# A minibinder for a Bacteroidales integrase, substitution by substitution

Our target is a site-specific integrase from Bacteroidales, or possibly just one domain of it. The site lies toward the end of the chain, where helices and their flanking loops present aromatic, aliphatic and charged side chains.

The target sequence: MSTTISVVCYKSKVLKNNESPLMLRICKDGKRKYESIGISILPSLWDFKQNKPTRKCPNKEYIERLIAEKVKVYTDKVIEFKSQEKEFTATSLMEKVNKPVKRKTVQEVFNQYIQELESANRLRYADMYKCTMHSLIKFNKHLDIPFSDMDTIWLKRYGQS

The starting binder, 63 residues forming two helices: NELSLEEQQKLFKKLLKPLLDDAKKEIDKKYGGLKERPEMYKEAEKLFKEMEKIFIEEKKEQQ

This is the structural model for those sequences.
């Protein structure tokens, strides 16, 4: 039911400098997933009851800011999934945060198909795709957008032209 | 904004049909009529089906 996102000091792991790594922890449905947040701390400078640096930690404010930023990224993604009624696991949540979506633009898709047809010496078919591409450019001025940018407003505007 | 994915898909399909029809007319002008070349029309439809697939996949990733 609930998803818990926190940062913990993984005290059972001791690094070369005697510090322990700070780990982002996702708990959902009895499963836990961990990811280093890229910093470490002496366990003596970590408050294990409150899961934050002690008052004597020299970089306390910086560490707290980094923790808050990391937690926010994950909590924002959880809110997004819940608003979309989208199922997720601790693993898939971590994957979605760490693998940003790389989308081909409309232009890149047209260029890919045109190049494949030209390489196969199917020039008349390539010309057909070029005609389609040019018609869409007349409407939108350029095609350096992902297909997801064609939202309801965009689609209605084109339909009126 | 308020349209469901299914409604957006239908609207996207309506957008692409005029583009296909315009492309057929331009190719007819350039190559002297395509009655003998139904394969070119099928190839154009493949492009639009691929574009529709990408549109749907990207919208689902936003969900």
């Amino acid at each position: 039911m609930s998803t818990t996102i926190s940062v913990v000091c993984y005290k059972s792991k001791v690094l070369k400098n005697n510090e322990s790594p700070l780990m982002l922890r996702i708990c959902k449905d009895g499963k836990r997933k961990y990811e280093s947040i890229g910093i470490s701390i002496l366990p003596s400078l970590w408050d294990f009851k409150q899961n934050k640096p002690t008052r004597k930690c020299p970089n306390k404010e910086y560490i707290e800011r980094l923790i808050a930023e990391k937690v926010k990224v994950y909590t924002d993604k959880v809110i997004e999934f819940k608003s979309q009624e989208k199922e997720f696991t601790a693993t898939s949540l971590m994957e979605k945060v760490n693998k940003p979506v790389k989308r081909k633009t409309v232009q890149e898709v047209f260029n890919q198909y045109i190049q494949e047809l030209e390489s196969a010496n199917r020039l008349r078919y390539a010309d057909m795709y070029k005609c389609t591409m040019h018609s869409l450019i007349k409407f939108n001025k350029h095609l350096d957008i992902p297909f997801s940018d064609m939202d309801t407003i965009w689609l209605k505007r084109y339909g009126q032209s | 904004n308020e349209l469901s994915l299914e409604e957006q898909q239908k609207l996207f399909k309506k957008l692409l049909k005029p583009l296909l029809d315009d492309a057929k007319k331009e190719i007819d002008k350039k190559y002297g009529g395509l009655k003998e070349r139904p394969e070119m029309y099928k190839e154009a439809e493949k492009l639009f089906k691929e574009m529709e697939k990408i549109f749907i996949e990207e919208k689902k990733e936003q969900q």

Every structure and outcome here is a computed prediction, and no binding measurements are involved. We compare each variant with the working design, the best one so far.

## F12Y

We begin in the binder's first helix, where Phe12 rests against the target's Phe147 and Met150. With F12Y, the binder is expected to bind less tightly. Tyrosine leaves both partners for the target's Leu155, perhaps because its hydroxyl suits that greasy patch poorly.

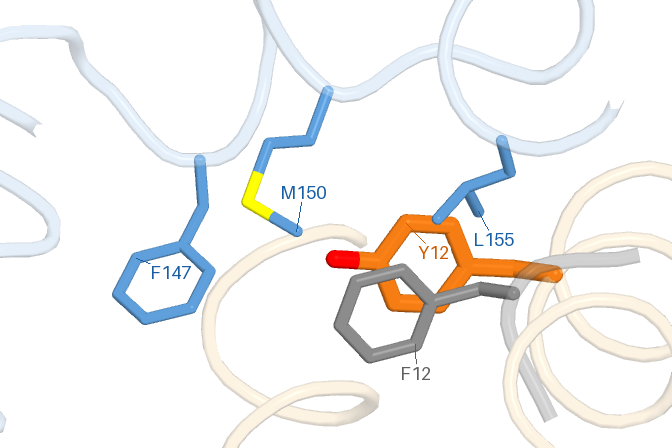
F12Y near the target's Phe147, Met150 and Leu155, with the old side chain gray, the new one orange and target residues blue. Only one of the repeated predictions is pictured each time, with dashes for its possible hydrogen bonds; some don't hold up in repeat predictions, and the text doesn't count them.

## R37Q

Arg37, in the binder's second helix, sits near a like charge, the target's Arg124. For the R37Q variant, we'd expect binding on par with the working design's. Glutamine makes no lasting contact, and the repulsion it removes apparently costs little. Arginine stays.

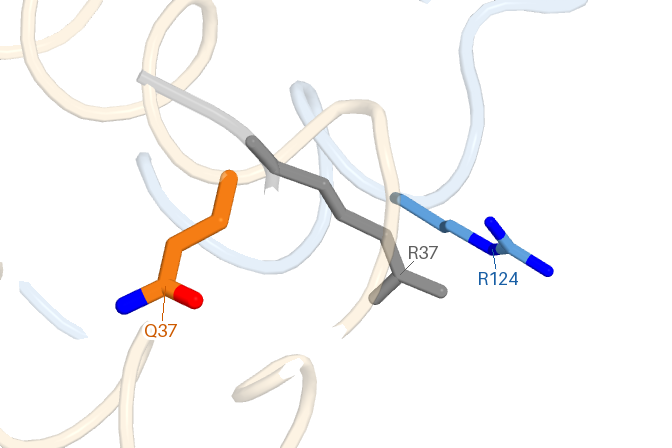
R37Q beside the target's Arg124.

## A23N

The binder's Ala23, in the first helix, only grazes the target's Met128, Cys131 and Thr132. Predicted binding under A23N is preserved. Asparagine meets Met128 and hydrogen-bonds to Thr132, but that bond may only repay the cost of shedding water. We keep alanine.

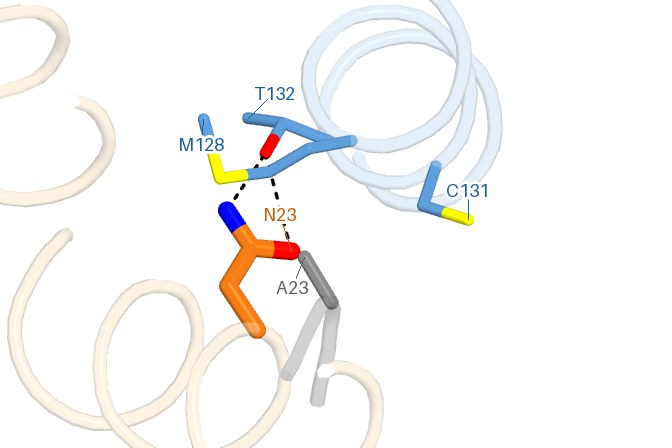
A23N with the target's Met128, Cys131 and Thr132.

## L19N

One turn earlier, the binder's Leu19 lies against the target's Thr132, Ser135 and Leu136. The L19N variant's predicted affinity decreases. Asparagine hydrogen-bonds to the target's Ser135 and Tyr158, yet a polar amide beside Leu136 is probably a poor trade.

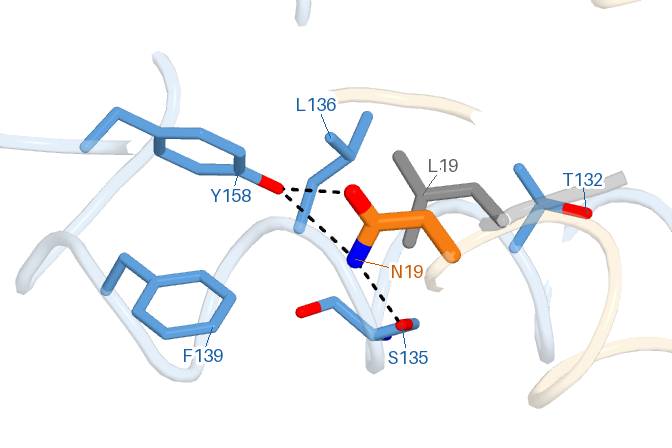
L19N among the target's Thr132, Ser135, Leu136, Phe139 and Tyr158.

## Y31W

Late in the first helix, the binder's Tyr31 leans on the target's Arg124 and hydrogen-bonds to Asp127. From what the model says, Y31W likely diminishes binding. Tryptophan keeps the arginine contact but loses the hydrogen bond, suggesting that the hydroxyl matters.

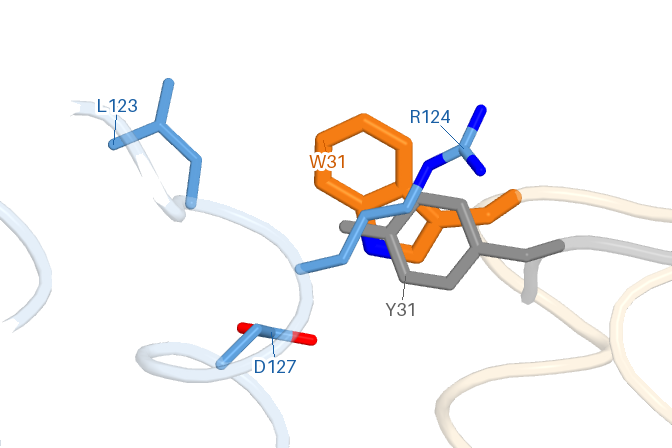
Y31W with the target's Leu123, Arg124 and Asp127.

## L11Q and E61D

The binder's Leu11, in the first helix, touches the target's Leu155, while Glu61, in the second, brushes the target's Val101 and Arg103. With L11Q and E61D, we expect looser binding. Asp61 forms a salt bridge with Arg103, and Gln11 moves to the target's Thr152. Losing the leucine pairing may outweigh the bridge, though we can't separate the substitutions.

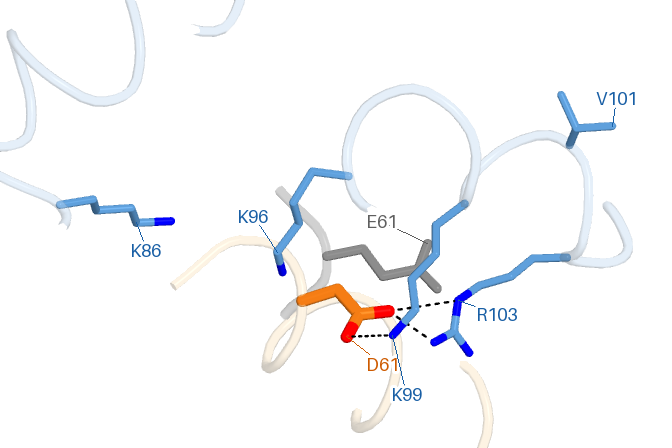
E61D near the target's Lys86, Lys96, Lys99, Val101 and Arg103.

## A23P and E58R

Here A23P, at that lightly touching alanine, comes with E58R. The binder's Glu58, in the second helix, lies against the target's Arg103 and hydrogen-bonds to Ser148 and the Phe147 backbone. We'd expect far weaker binding, and no reliable bound arrangement emerges. Proline could disrupt the first helix, or arginine could repel Arg103 and undo those bonds.

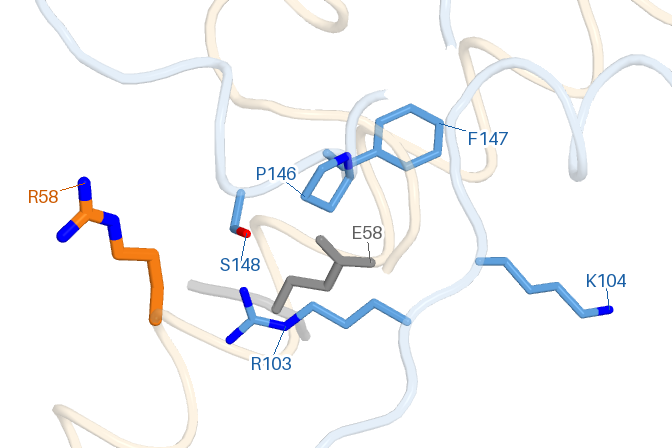
E58R, with the variant overlaid on the earlier design's pose, near the target's Arg103, Lys104, Pro146, Phe147 and Ser148.

## P18M

The binder's Pro18 sits within the first helix and has no consistent target partner. Under P18M, modelled binding improves. Methionine reaches the target's Tyr158 and Gly159, and it restores a backbone NH that can steady the helix. Either could help, and P18M joins the working design.

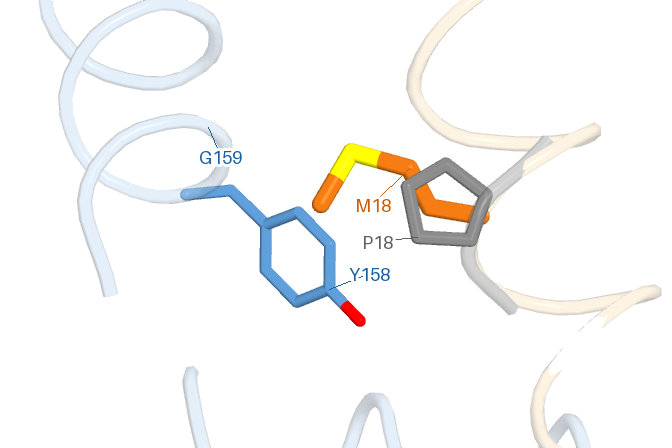
P18M with the target's Tyr158 and Gly159.

## P38D

The binder's Pro38, near the start of the second helix, also lacks a regular partner. The P38D variant's computed affinity falls. Aspartate finds no partner either, so its contacts don't explain the result. Proline often suits a helix's first turn and may help shape this one.

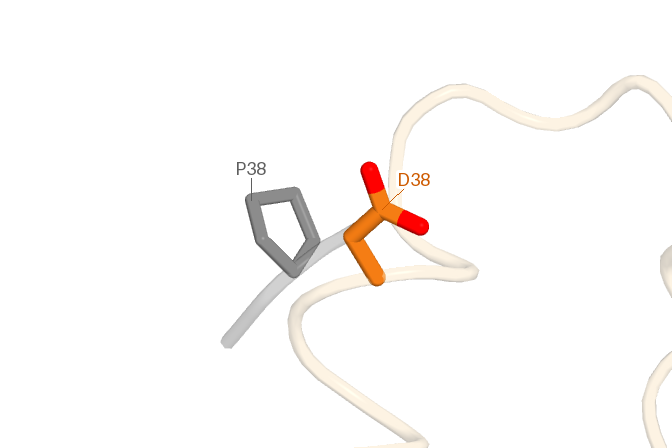
P38D, with no target residue close enough to be drawn.

## F12H

We return to the binder's Phe12, against the target's Phe147 and Met150. According to the model, F12H likely diminishes binding by a large margin. Like tyrosine, histidine leaves those partners and touches the target's Leu155. Both results suggest that this patch prefers a wholly nonpolar ring.

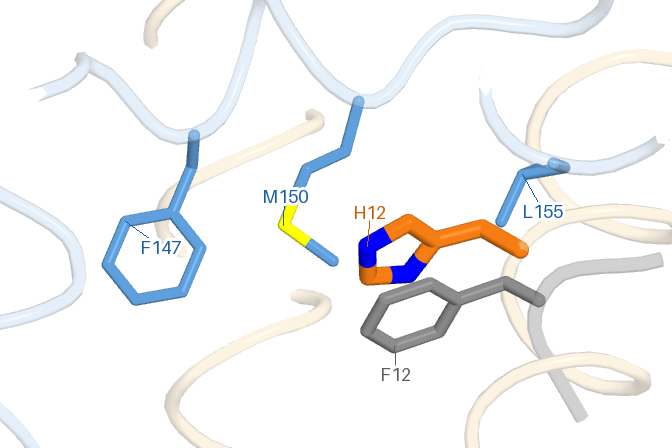
F12H near the target's Phe147, Met150 and Leu155.

## L19A

The binder's Leu19 now touches the target's Thr132, Ser135, Leu136 and Tyr158. With L19A, the binder is expected to bind more tightly. Alanine retains only Leu136, but the binder's Leu15 also reaches that residue, and its Asp22 meets Ser135. A small nonpolar side chain may let the helix settle in a way that neither leucine nor asparagine allows. We carry L19A forward.

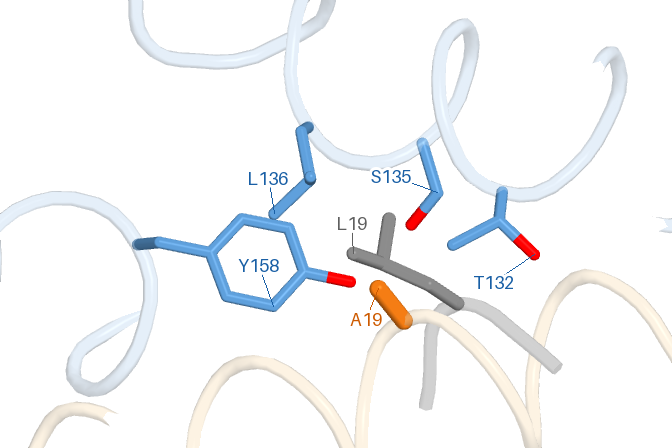
L19A among the target's Thr132, Ser135, Leu136 and Tyr158.

## L47K and Q62W

In the binder's second helix, Leu47 nestles against the target's Phe110, Tyr113 and Tyr129, and Gln62 touches Ser148 and hydrogen-bonds to its backbone. For this variant, we'd expect stronger binding than the working design's.

Lys47 stays against both tyrosines, adding a backbone hydrogen bond with Tyr113 and a salt bridge to the target's Glu116. Trp62 spreads across the target's Val101, Lys102, Arg103 and Ser148, while the binder's Glu58 shifts its hydrogen bonding to the target's Lys104 backbone. Lysine's greasy stem and charged tip plausibly suit its mixed surroundings, as tryptophan's broad face suits the loop. We can't assign the credit, and both go forward.

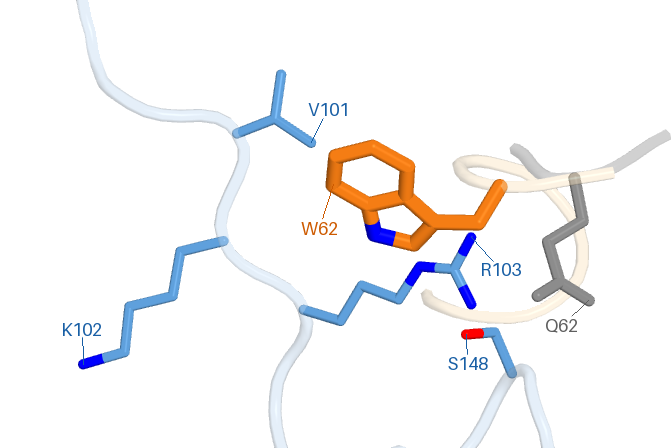
Q62W, with the old binder overlaid on the new pose, beside the target's Val101, Lys102, Arg103 and Ser148.

## E39A and K47E

In the same helix, the binder's Glu39 skims the target's Tyr125, and Lys47 pairs with the target's Glu116. Under E39A and K47E, predicted binding is severely impaired. The binder shifts, Ala39 has no stable contact, and Glu47 lands on the target's Tyr125 and Met128. Repulsion from Glu116 is a plausible cause, although E39A may contribute.

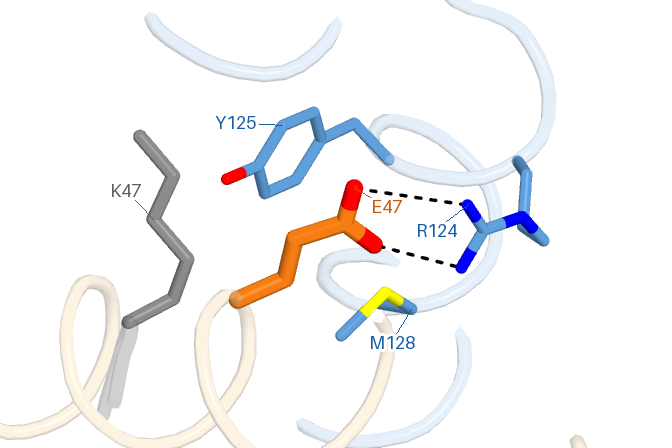
K47E, with the old binder overlaid on the new pose, near the target's Arg124, Tyr125 and Met128.

## M18R

The binder's Met18 rests on the target's Tyr158. The M18R variant's predicted affinity is maintained. Arginine also lies on Tyr158 and hydrogen-bonds to its backbone, so either long, helix-friendly residue seems to serve. Methionine stays.

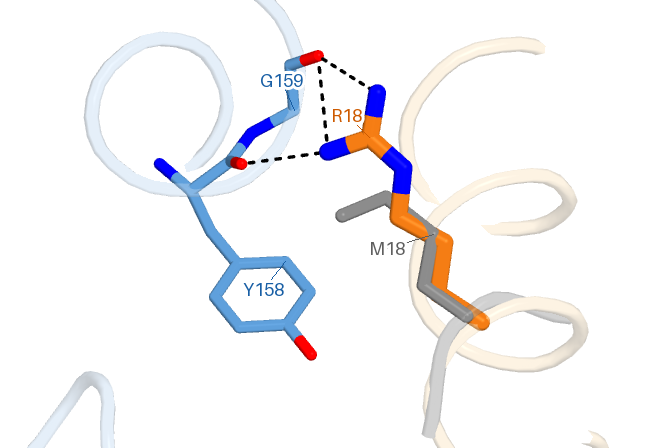
M18R with the target's Tyr158 and Gly159.

## L15I

In the first helix, the binder's Leu15 contacts the target's Leu136, Trp154 and Tyr158. The model says L15I likely has no effect on binding. Isoleucine keeps Tyr158 and trades the others for the target's Leu155 and Gly159, apparently an even hydrophobic exchange. We retain leucine.

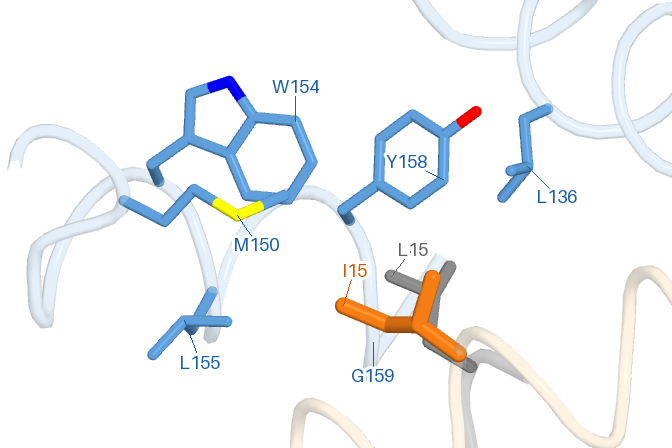
L15I among the target's Leu136, Met150, Trp154, Leu155, Tyr158 and Gly159.

## A19L and K47F

The binder's Ala19 touches the target's Leu136, and Lys47 spans the target's Tyr113, Tyr129 and Glu116. With A19L and K47F, the binder is expected to bind far less tightly. Leu19 adds the target's Thr132, and Phe47 joins the target's Phe110 and both tyrosines but cannot form the salt bridge. Restored bulk at 19 and lost charge at 47 may both hurt.

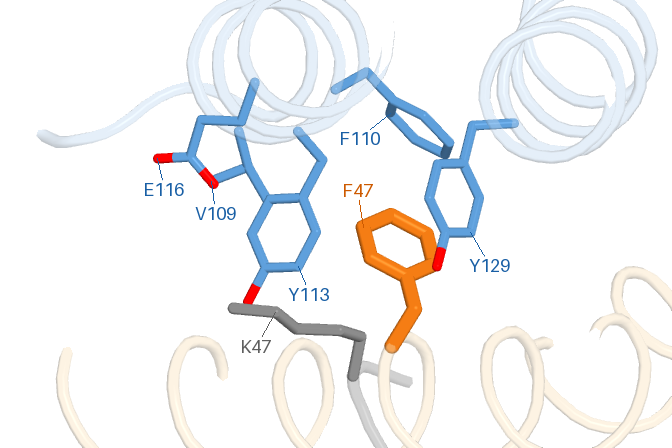
K47F with the target's Val109, Phe110, Tyr113, Glu116 and Tyr129.

## Q8R

Early in the first helix, the binder's Gln8 lies against the target's Leu155. For the Q8R variant, we'd expect much weaker binding than the working design's. Arginine only grazes the target's Thr152 and Leu155, and the binder's distant Lys47 and Glu58 lose hydrogen bonds. Perhaps the longer, charged side chain unsettles the whole fit.

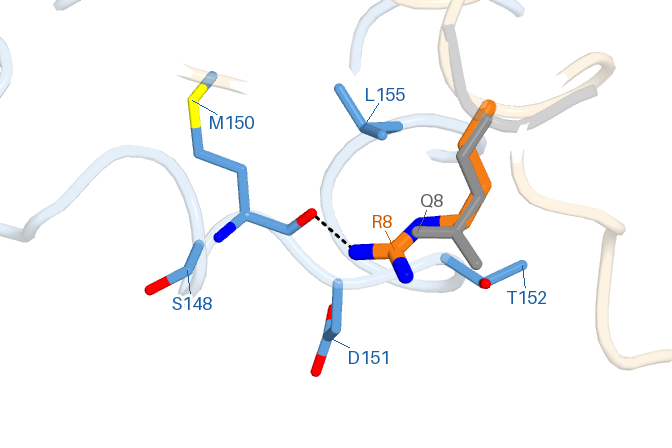
Q8R, with the old binder overlaid on the new pose, near the target's Ser148, Met150, Asp151, Thr152 and Leu155.

## A19L and A44S

The binder's Ala19 sits on the target's Leu136, and Ala44, in the second helix, on the target's Tyr129. Under A19L and A44S, computed binding is impaired. Leucine regains the target's Thr132 and Tyr158, serine scarcely reaches Tyr129, and the binder's Asp22 loses the target's Ser135. That fits the earlier preference for alanine at 19, though serine may share the blame.

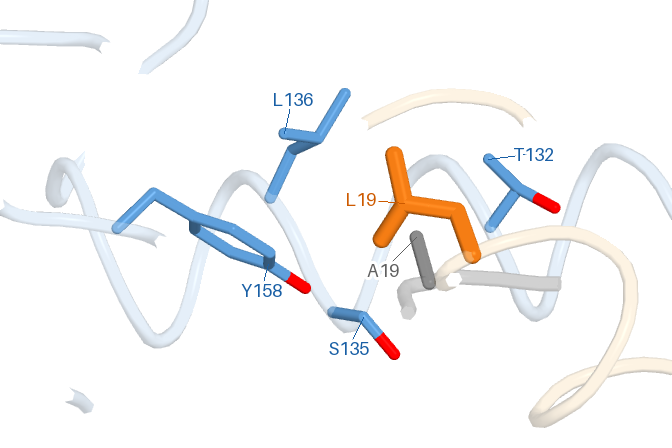
A19L among the target's Thr132, Ser135, Leu136 and Tyr158.

## L20I

The binder's Leu20, in the first helix, touches the target's Met128. The L20I variant's modelled affinity holds steady. Isoleucine makes only glancing contact with the target's Met128 and Thr132, while the binder's Ala23 picks up Met128, possibly compensating. Leucine stays.

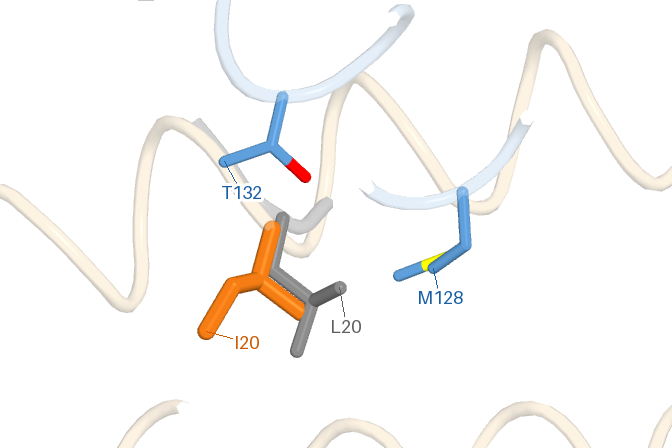
L20I with the target's Met128 and Thr132.

## What this target wants

The best design carries P18M, L19A, L47K and Q62W. It is predicted to bind far better than the starting binder, with a confidently modelled interface.

Its sequence: NELSLEEQQKLFKKLLKMALDDAKKEIDKKYGGLKERPEMYKEAEKKFKEMEKIFIEEKKEWQ

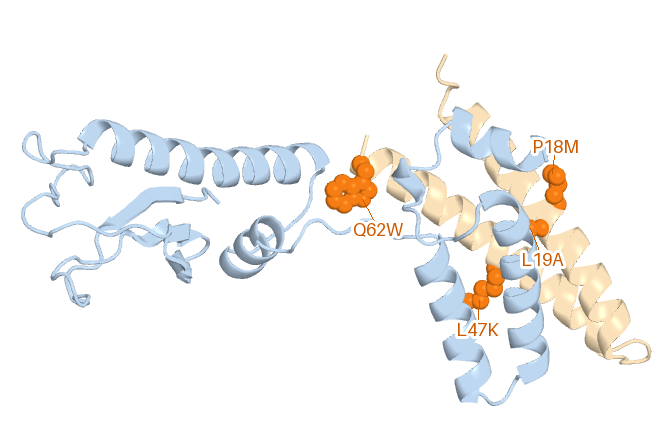
The final complex, with the target pale blue, the binder pale orange and side chains that differ from the start as orange spheres.

The predictions favor a hydrophobic core. The binder's Phe12, Phe48, Met51, Ile54 and Phe55 together cover the target's Phe110, Phe147 and Met150, while binder positions 11 and 15 offer aliphatic side chains to the region around the target's Leu155 and Tyr158. Along that first helix, the predictions favor glutamine over arginine at 8, methionine or arginine over proline at 18, and a small nonpolar residue at 19.

Around the core, the binder's Lys30 and Tyr31 engage the target's Asp127, and its Glu43 pairs with the target's Arg122. Lysine at 47 and tryptophan at 62 are favored as a pair, reaching the target's Glu116 and the loop around Arg103, with the binder's Glu58 hydrogen-bonding nearby.

The predictions argue against polar rings at 12, leucine or asparagine at 19, tryptophan at 31 and aspartate at 38. Proline at 23, arginine at 58, and glutamate or phenylalanine at 47 are suspect too, though each appears only alongside another substitution. On this surface, an extra contact is no guarantee of better predicted binding.